# Side-chain requirements of a strand-edged site on *Campylobacter* Cas2

## The chemical problem

The target was the CRISPR-associated endoribonuclease Cas2 from *Campylobacter*, a small protein of the machinery by which bacteria store fragments of foreign DNA. The site considered here is chemically mixed. Its strands present aliphatic, aromatic and sulfur-containing side chains, but lysines, arginines and acids stand among them, and stretches of backbone offer hydrogen bonds. A binder must therefore cover greasy surface without stranding charge. The binder was a minibinder of 87 residues. All binding effects described here were inferred by computation; none was observed in an experiment.

Target sequence: MNLIICYDIRSTKRRNKVSNLLESYGIRANYSVFELDIKESDYHLIKAQISKLIEPKSDKVLFYRICKTCLAKSESLGEGKIFNPLDTYI

Starting binder sequence: SDDDVNSPADRRLRRRFIRHMARLFARLHPGASAEQLVAEFRAFLRENIADPSVTPPASARLYGAMLRDPDFLREVFDEVLAELAAS

In the starting model, binder helix 2 lay across target residues I4, C6, Y7, D8, V33, K60 and L62. Helices 3 and 4, with the loop between them, covered F63, Y64, R65 and C70. This design was the first baseline, and each candidate was compared with the best design up to that point.

## Helix 2 and the strand around L62

The first candidate carried L13H + F41L, in binder helices 2 and 3. Together the mutations were predicted to be strongly deleterious, and the baseline was kept. L13 had packed against target C6, Y7, K60 and L62, while F41 had only brushed Y64. The variant could not be placed reliably, so its new contacts cannot be read. Putting a polar ring into a largely nonpolar contact may have contributed, but the pair leaves the two effects unseparated.

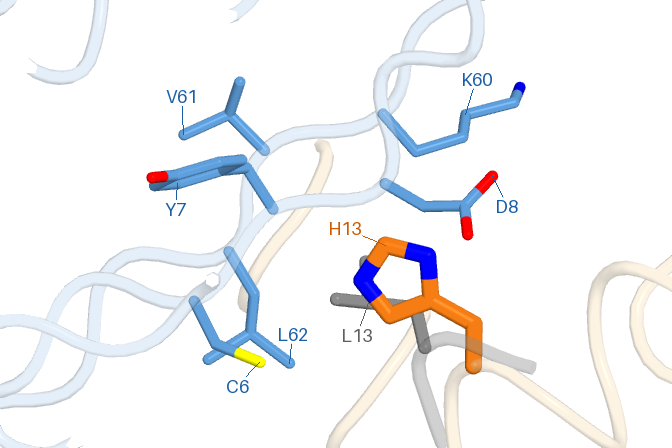
L13H, with the old side chain gray, the new one orange and target residues C6, Y7, D8, K60, V61 and L62 blue; the variant is laid onto the earlier pose. Throughout, dashed lines are the polar contacts of just the one model drawn; the text counts only contacts that most of the models share.

The next candidate combined D10S, on helix 2, with Y63S, on helix 4. The pair was computed to be favorable and became the new baseline. D10 had formed a salt bridge with target K60, which S10 scarcely touched. Y63 had packed on L62 and Y64 and hydrogen-bonded through its side chain to the backbone of F63; S63 instead hydrogen-bonded to Y64. Elsewhere, L13 gained contact with D8 and the backbone of S59 a hydrogen bond to Y64. The gain came despite a lost salt bridge, and the contacts do not show which serine was responsible.

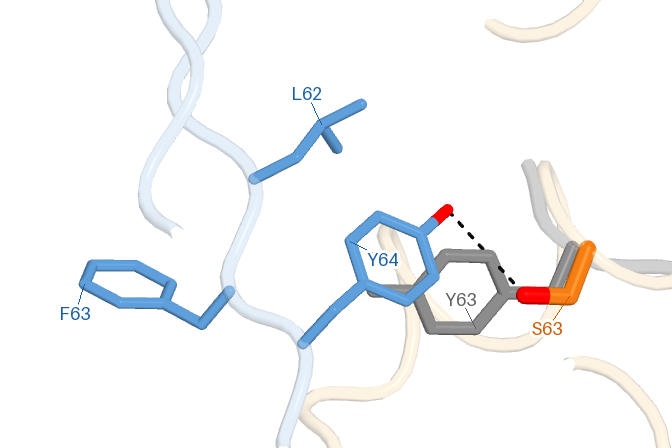
Y63S beside target residues L62, F63 and Y64.

L62F enlarged a helix 4 side chain that faced the target's own L62. This candidate was predicted to bind worse, and the baseline stood. F62 still packed on target L62, but binder R16 lost its packing on C6. The rigid aromatic ring may have been too bulky for a place that leucine had filled.

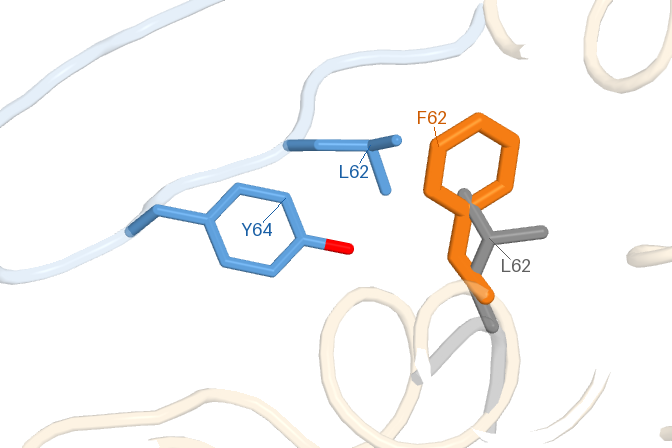
L62F on the binder, near target residues L62 and Y64.

## The far half of helix 2

H20N shortened a side chain midway along helix 2. It was computed to be highly unfavorable and was not carried forward. H20 had packed on target V33 and hydrogen-bonded to E35. With asparagine the complex had no dependable placement, so the fate of those contacts is unknown. The smaller side chain, lacking the ring, may have been a poor substitute between a nonpolar and an acidic neighbor.

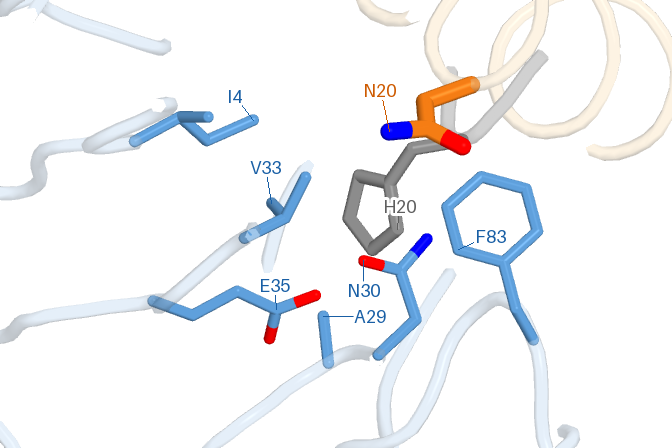
H20N among target residues I4, A29, N30, V33, E35 and F83.

L28F, at the end of helix 2, was predicted to be neutral, and the baseline was retained. L28 had packed on target C70 and S74. After a shift in pose, F28 lay on K68, L71 and A72, while binder L24 exchanged I82 for L71 and F25 also reached L71. One plausible reading is that new nonpolar contacts offset those that were lost.

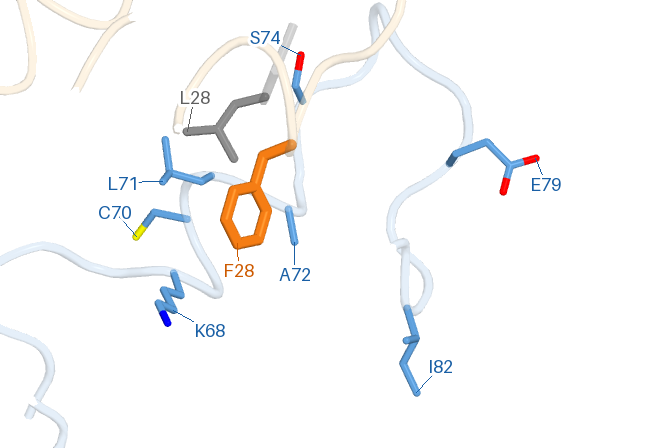
L28F near target residues K68, C70, L71, A72, S74, E79 and I82.

## The L13 contact and its charged neighbors

L13F returned to the first position, this time alone. It was predicted to bind far worse, so leucine remained in the baseline. F13 touched the same target residues as L13 had: C6, Y7, D8, K60 and L62. Around it, however, the salt bridge from binder R12 to D8 disappeared, as did the packing of R16 on C6. The larger ring may have crowded these neighbors.

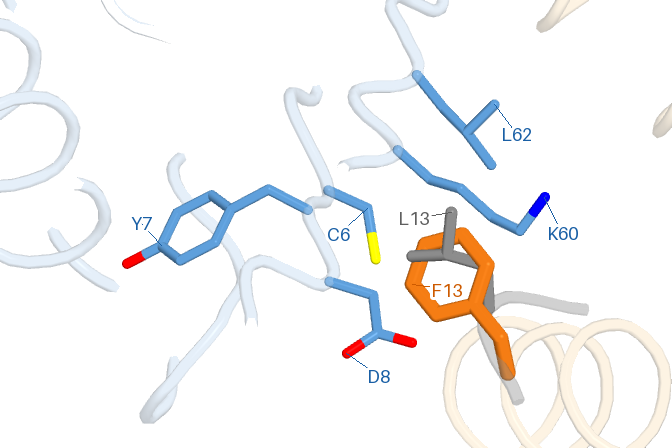
L13F against target residues C6, Y7, D8, K60 and L62.

The next candidate paired L13I with R27Y, farther along helix 2. The combination was computed to be highly unfavorable, and neither mutation was kept. I13 preserved every contact listed for L13. Y27 packed on target I82 and F83, where R27 had made only glancing contact with E79, G80 and I82, but L24 lost its hold on I82. These contacts do not account for so large a penalty, nor do they assign it to either mutation.

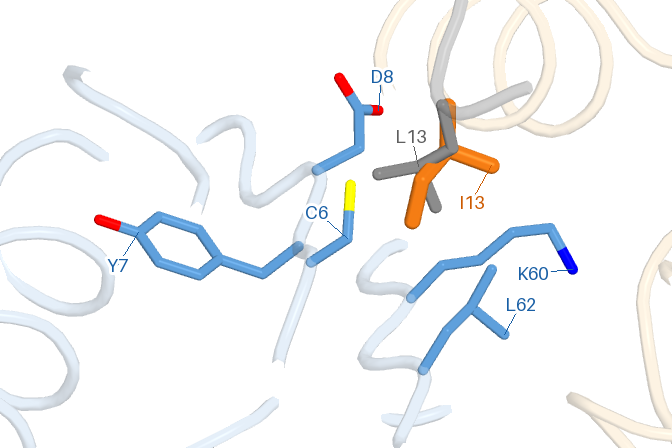
L13I against target residues C6, Y7, D8, K60 and L62.

L13E placed an acid at the same position. Its predicted effect was neutral, and the baseline did not change. The model reached this result in a different pose, in which E13 lay only loosely near target R10 and the contacts of L13 with C6, Y7, D8, K60 and L62 were gone. The result therefore does not show that glutamate can replace leucine in the original arrangement, and the contacts do not explain why the two poses came out level.

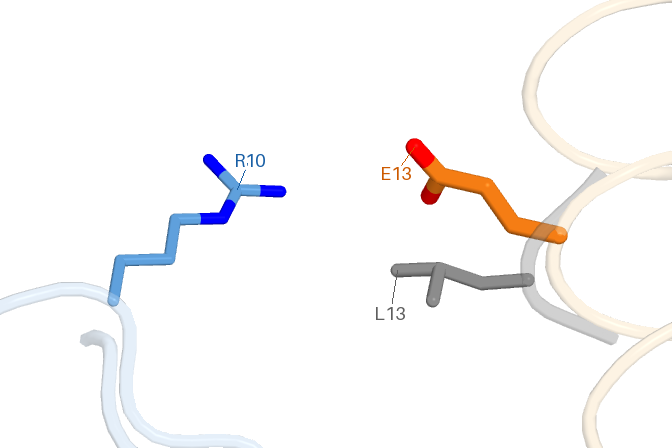
L13E near target residue R10, with the old binder laid onto the new pose.

R12E + H29I reversed a charge on helix 2 and made a loop residue nonpolar. The pair was predicted to be strongly deleterious and was set aside. R12 had formed a salt bridge with target D8, although it also lay close to the like-charged R10; E12 had no steady contact. H29 had none to lose, and I29 only grazed L71 and E75. In the shifted pose, R16 lost its packing on C6 and its hydrogen bond to the backbone of Y7. Repulsion between E12 and D8 could have disfavored the original pose, but the share due to H29I is unknown.

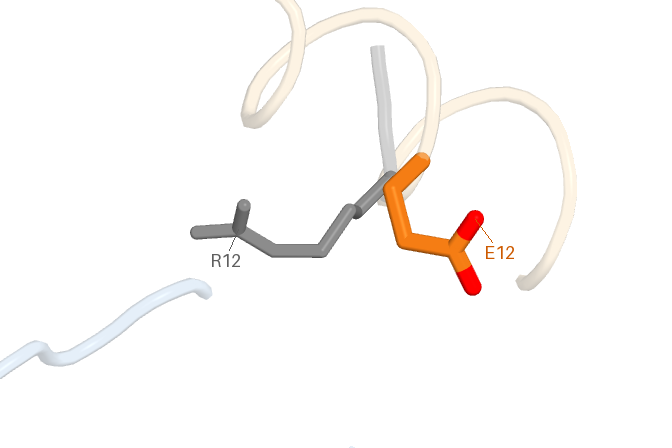
R12E, with the old binder laid onto the new pose; no target residue is close enough to be drawn.

## The aromatic contact of helix 2

F17L replaced an aromatic side chain on helix 2 with an aliphatic one. The candidate was computed to be highly unfavorable, leaving F17 in the baseline. F17 had packed on target I4, C6 and Y64. In a shifted pose, L17 lay on Y7, D8, K60 and L62 instead, the salt bridge from R12 to D8 was lost, and R16 came close to the like-charged R10. Leucine is smaller and lacks the ring, which may be why the original arrangement was not held.

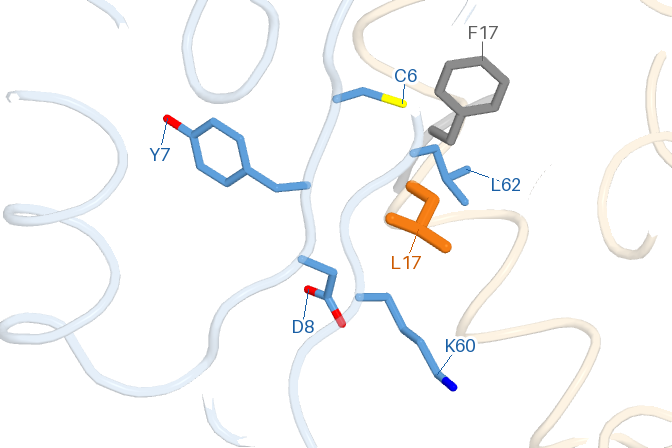
F17L near target residues C6, Y7, D8, K60 and L62, with the old binder laid onto the new pose.

L62A, on helix 4, trimmed the side chain that had earlier been enlarged. It was predicted to be deleterious, and L62 was kept. A62 made no steady contact with target L62. The pose moved, R16 lost its packing on C6 and its salt bridge with D8, and L28 lost C70. Alanine was probably too small to fill the space.

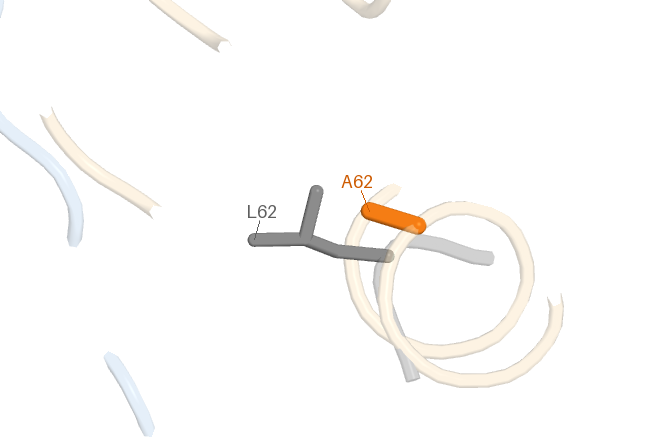
L62A, with the old binder laid onto the new pose; no target residue is close enough to be drawn.

F17I + V54L changed helix 2 and the loop before helix 4 together. The pair was predicted to bind far worse and was not adopted. I17 kept its contact with target Y64 but lost I4 and C6. L54 kept its backbone hydrogen bond to Y43 and its packing on R65, but no longer packed on M1 or Y43. Loss of the aromatic ring at position 17 is a likely contributor, though V54L was not tested alone.

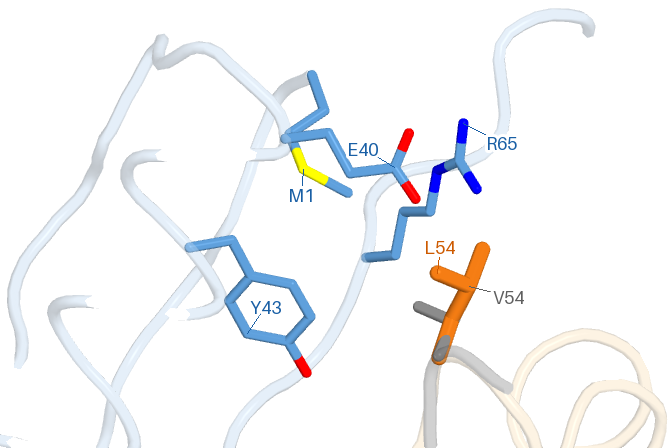
V54L near target residues M1, E40, Y43 and R65.

F17M tested a long, flexible side chain at the same helix 2 position. On its own it was computed to be highly unfavorable, and phenylalanine stayed. M17 still packed on I4, C6 and Y64, so the list of contacts does not reveal the defect. What methionine lacks is the flat aromatic ring, a loss common to every substitution tried here.

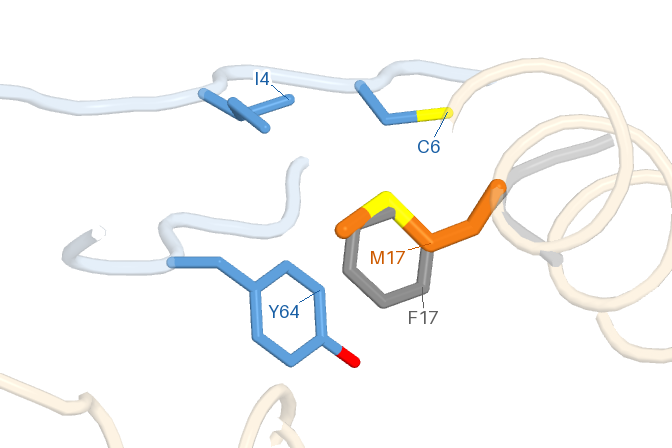
F17M against target residues I4, C6 and Y64.

## Helix 4 and the loop before it

L62M brought methionine to helix 4. It was predicted to be beneficial, and the baseline now carried D10S, Y63S and L62M. M62 packed on target L62, as the leucine had, while L28 lost its contact with C70. Methionine is flexible and nonpolar, and may have filled the space more easily than a rigid ring and more fully than alanine.

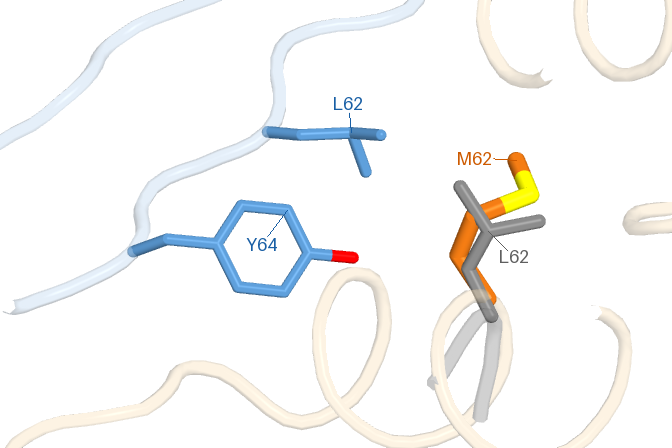
L62M on the binder, near target residues L62 and Y64.

P56Q put a polar side chain in the loop before helix 4. The candidate was predicted to bind worse, and P56 was retained. Both P56 and Q56 packed on target F63. The contact survived, but an amide is a less natural partner than a nonpolar side chain for an aromatic ring.

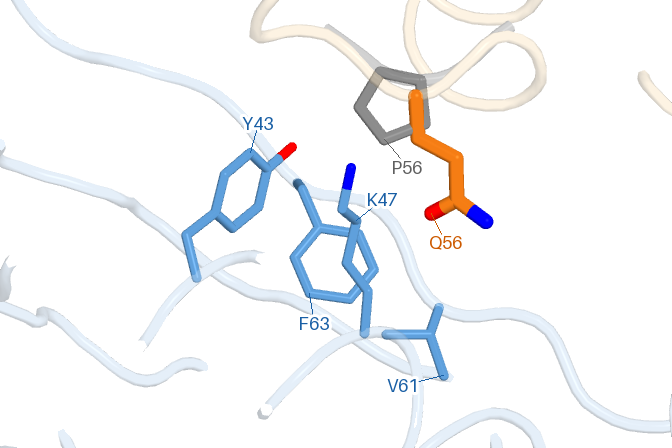
P56Q near target residues Y43, K47, V61 and F63.

P56I kept the same loop position nonpolar. Its effect was computed to be neutral, so the baseline was unchanged. I56 packed on F63, as proline had. This agrees with the idea that F63 accepts a nonpolar neighbor here, whether cyclic or branched.

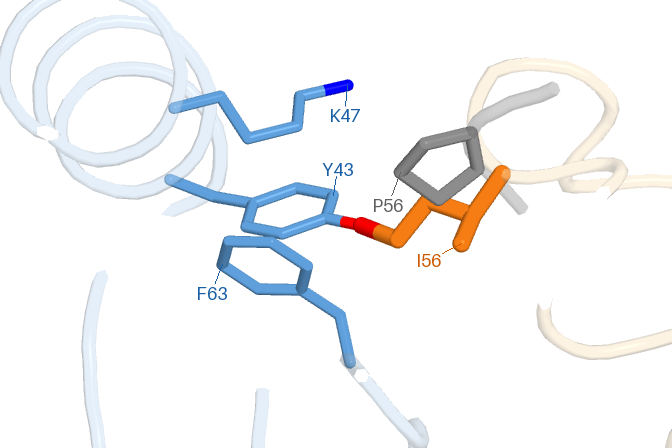
P56I near target residues Y43, K47 and F63.

## Polar anchors on helices 2 and 3

S10K + R16A added one positive charge to helix 2 and removed another. Together they were predicted to be strongly deleterious, and the baseline kept S10 and R16. K10 packed on target K60, a residue of like charge. R16 had packed on C6, S32 and V33, formed a salt bridge with D8, and hydrogen-bonded to Y31 and to the backbone of Y7; A16 merely grazed S32. D51 gained a salt bridge with R65, but this did not rescue the prediction. Loss of the arginine's polar contacts probably mattered, although the pair does not isolate it.

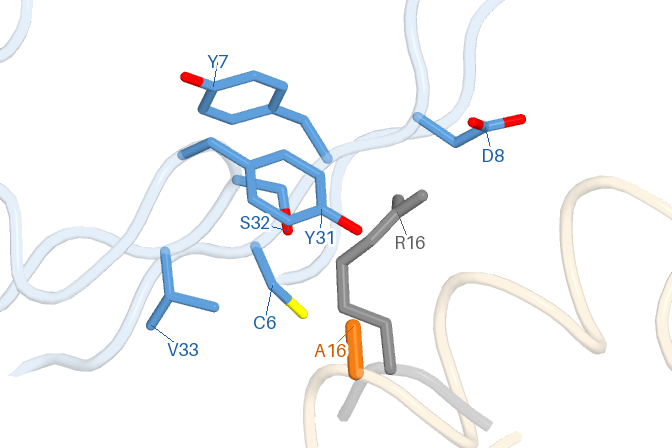
R16A near target residues C6, Y7, D8, Y31, S32 and V33.

H20S again shortened the side chain midway along helix 2. It was computed to be highly unfavorable, and histidine remained. H20 had packed on I4, V33 and E35 and hydrogen-bonded to E35. In a shifted pose, S20 packed on V33 and hydrogen-bonded to N30, while S63 lost its hydrogen bond to Y64. Serine is probably too small to replace both the packing and the polar contact of histidine.

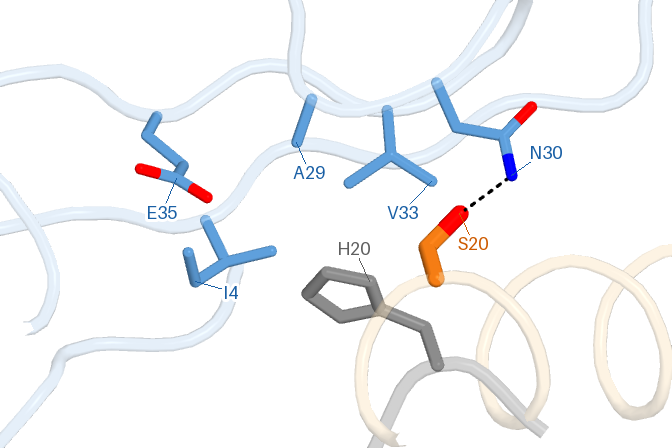
H20S among target residues I4, A29, N30, V33 and E35.

F44H exchanged one ring for another on helix 3. The mutation was predicted to be strongly beneficial, and it joined D10S, Y63S and L62M in the baseline. F44 had packed on target Y64 and I66. H44 kept both contacts and added packing on C67, side-chain hydrogen bonds to Y64 and to the backbone of C67, and a backbone hydrogen bond to Y64. S59 and S63 lost their contacts with Y64, but the backbone of L45 gained a hydrogen bond to it. Histidine probably suited this place because it joins a packing ring to polar atoms.

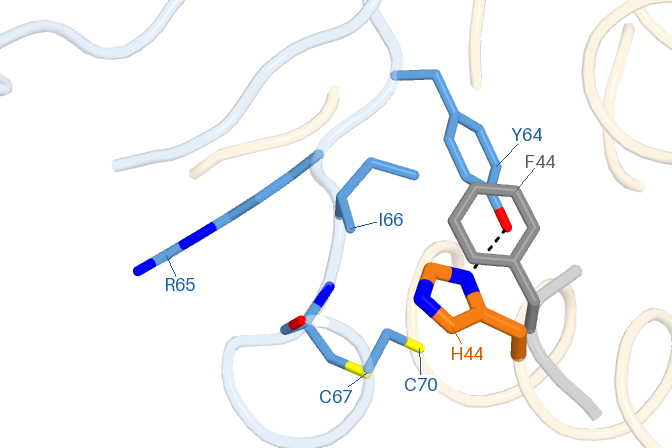
F44H near target residues Y64, R65, I66, C67 and C70.

The best design overall was therefore the one carrying D10S + Y63S + L62M + F44H, predicted to bind far better than the starting design.

Best binder sequence: SDDDVNSPASRRLRRRFIRHMARLFARLHPGASAEQLVAEFRAHLRENIADPSVTPPASARMSGAMLRDPDFLREVFDEVLAELAAS

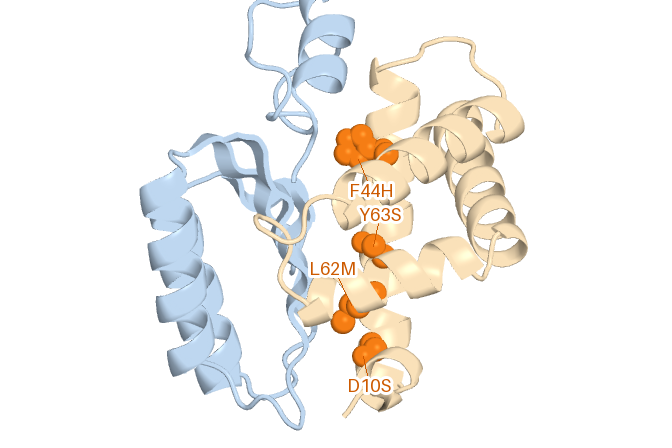
The whole final complex, with the target pale blue, the binder pale orange and the side chains that differ from the start shown as orange spheres.

## What this target wants from a binder

The predictions favor a helix that sets nonpolar side chains against the strands and places polar ones where a partner is waiting. At position 17, facing I4, C6, L62 and Y64, they favor phenylalanine; leucine and methionine each failed alone, and isoleucine failed in a pair. At position 13, over C6, Y7, K60, V61 and L62, they favor leucine. Phenylalanine was strongly disfavored, the histidine and isoleucine results are clouded by second mutations, and glutamate came out level only in another pose.

Histidine is favored at position 20, beside V33 and E35, over the smaller asparagine and serine. It is also favored at position 44, where it can both pack and hydrogen-bond around Y64 and C67. Position 62, against target L62, calls for a flexible nonpolar side chain of fair length: methionine ranked above leucine, and both above phenylalanine and alanine. Position 56 should stay nonpolar against F63.

Arginines at positions 12 and 16 answer the acid D8, and reversing or removing them is best avoided, though each was tested only alongside another mutation. An acid at position 10 was not essential for K60, since the final model pairs that lysine with D4. The benefit of D10S + Y63S belongs, as far as these predictions can tell, to the pair.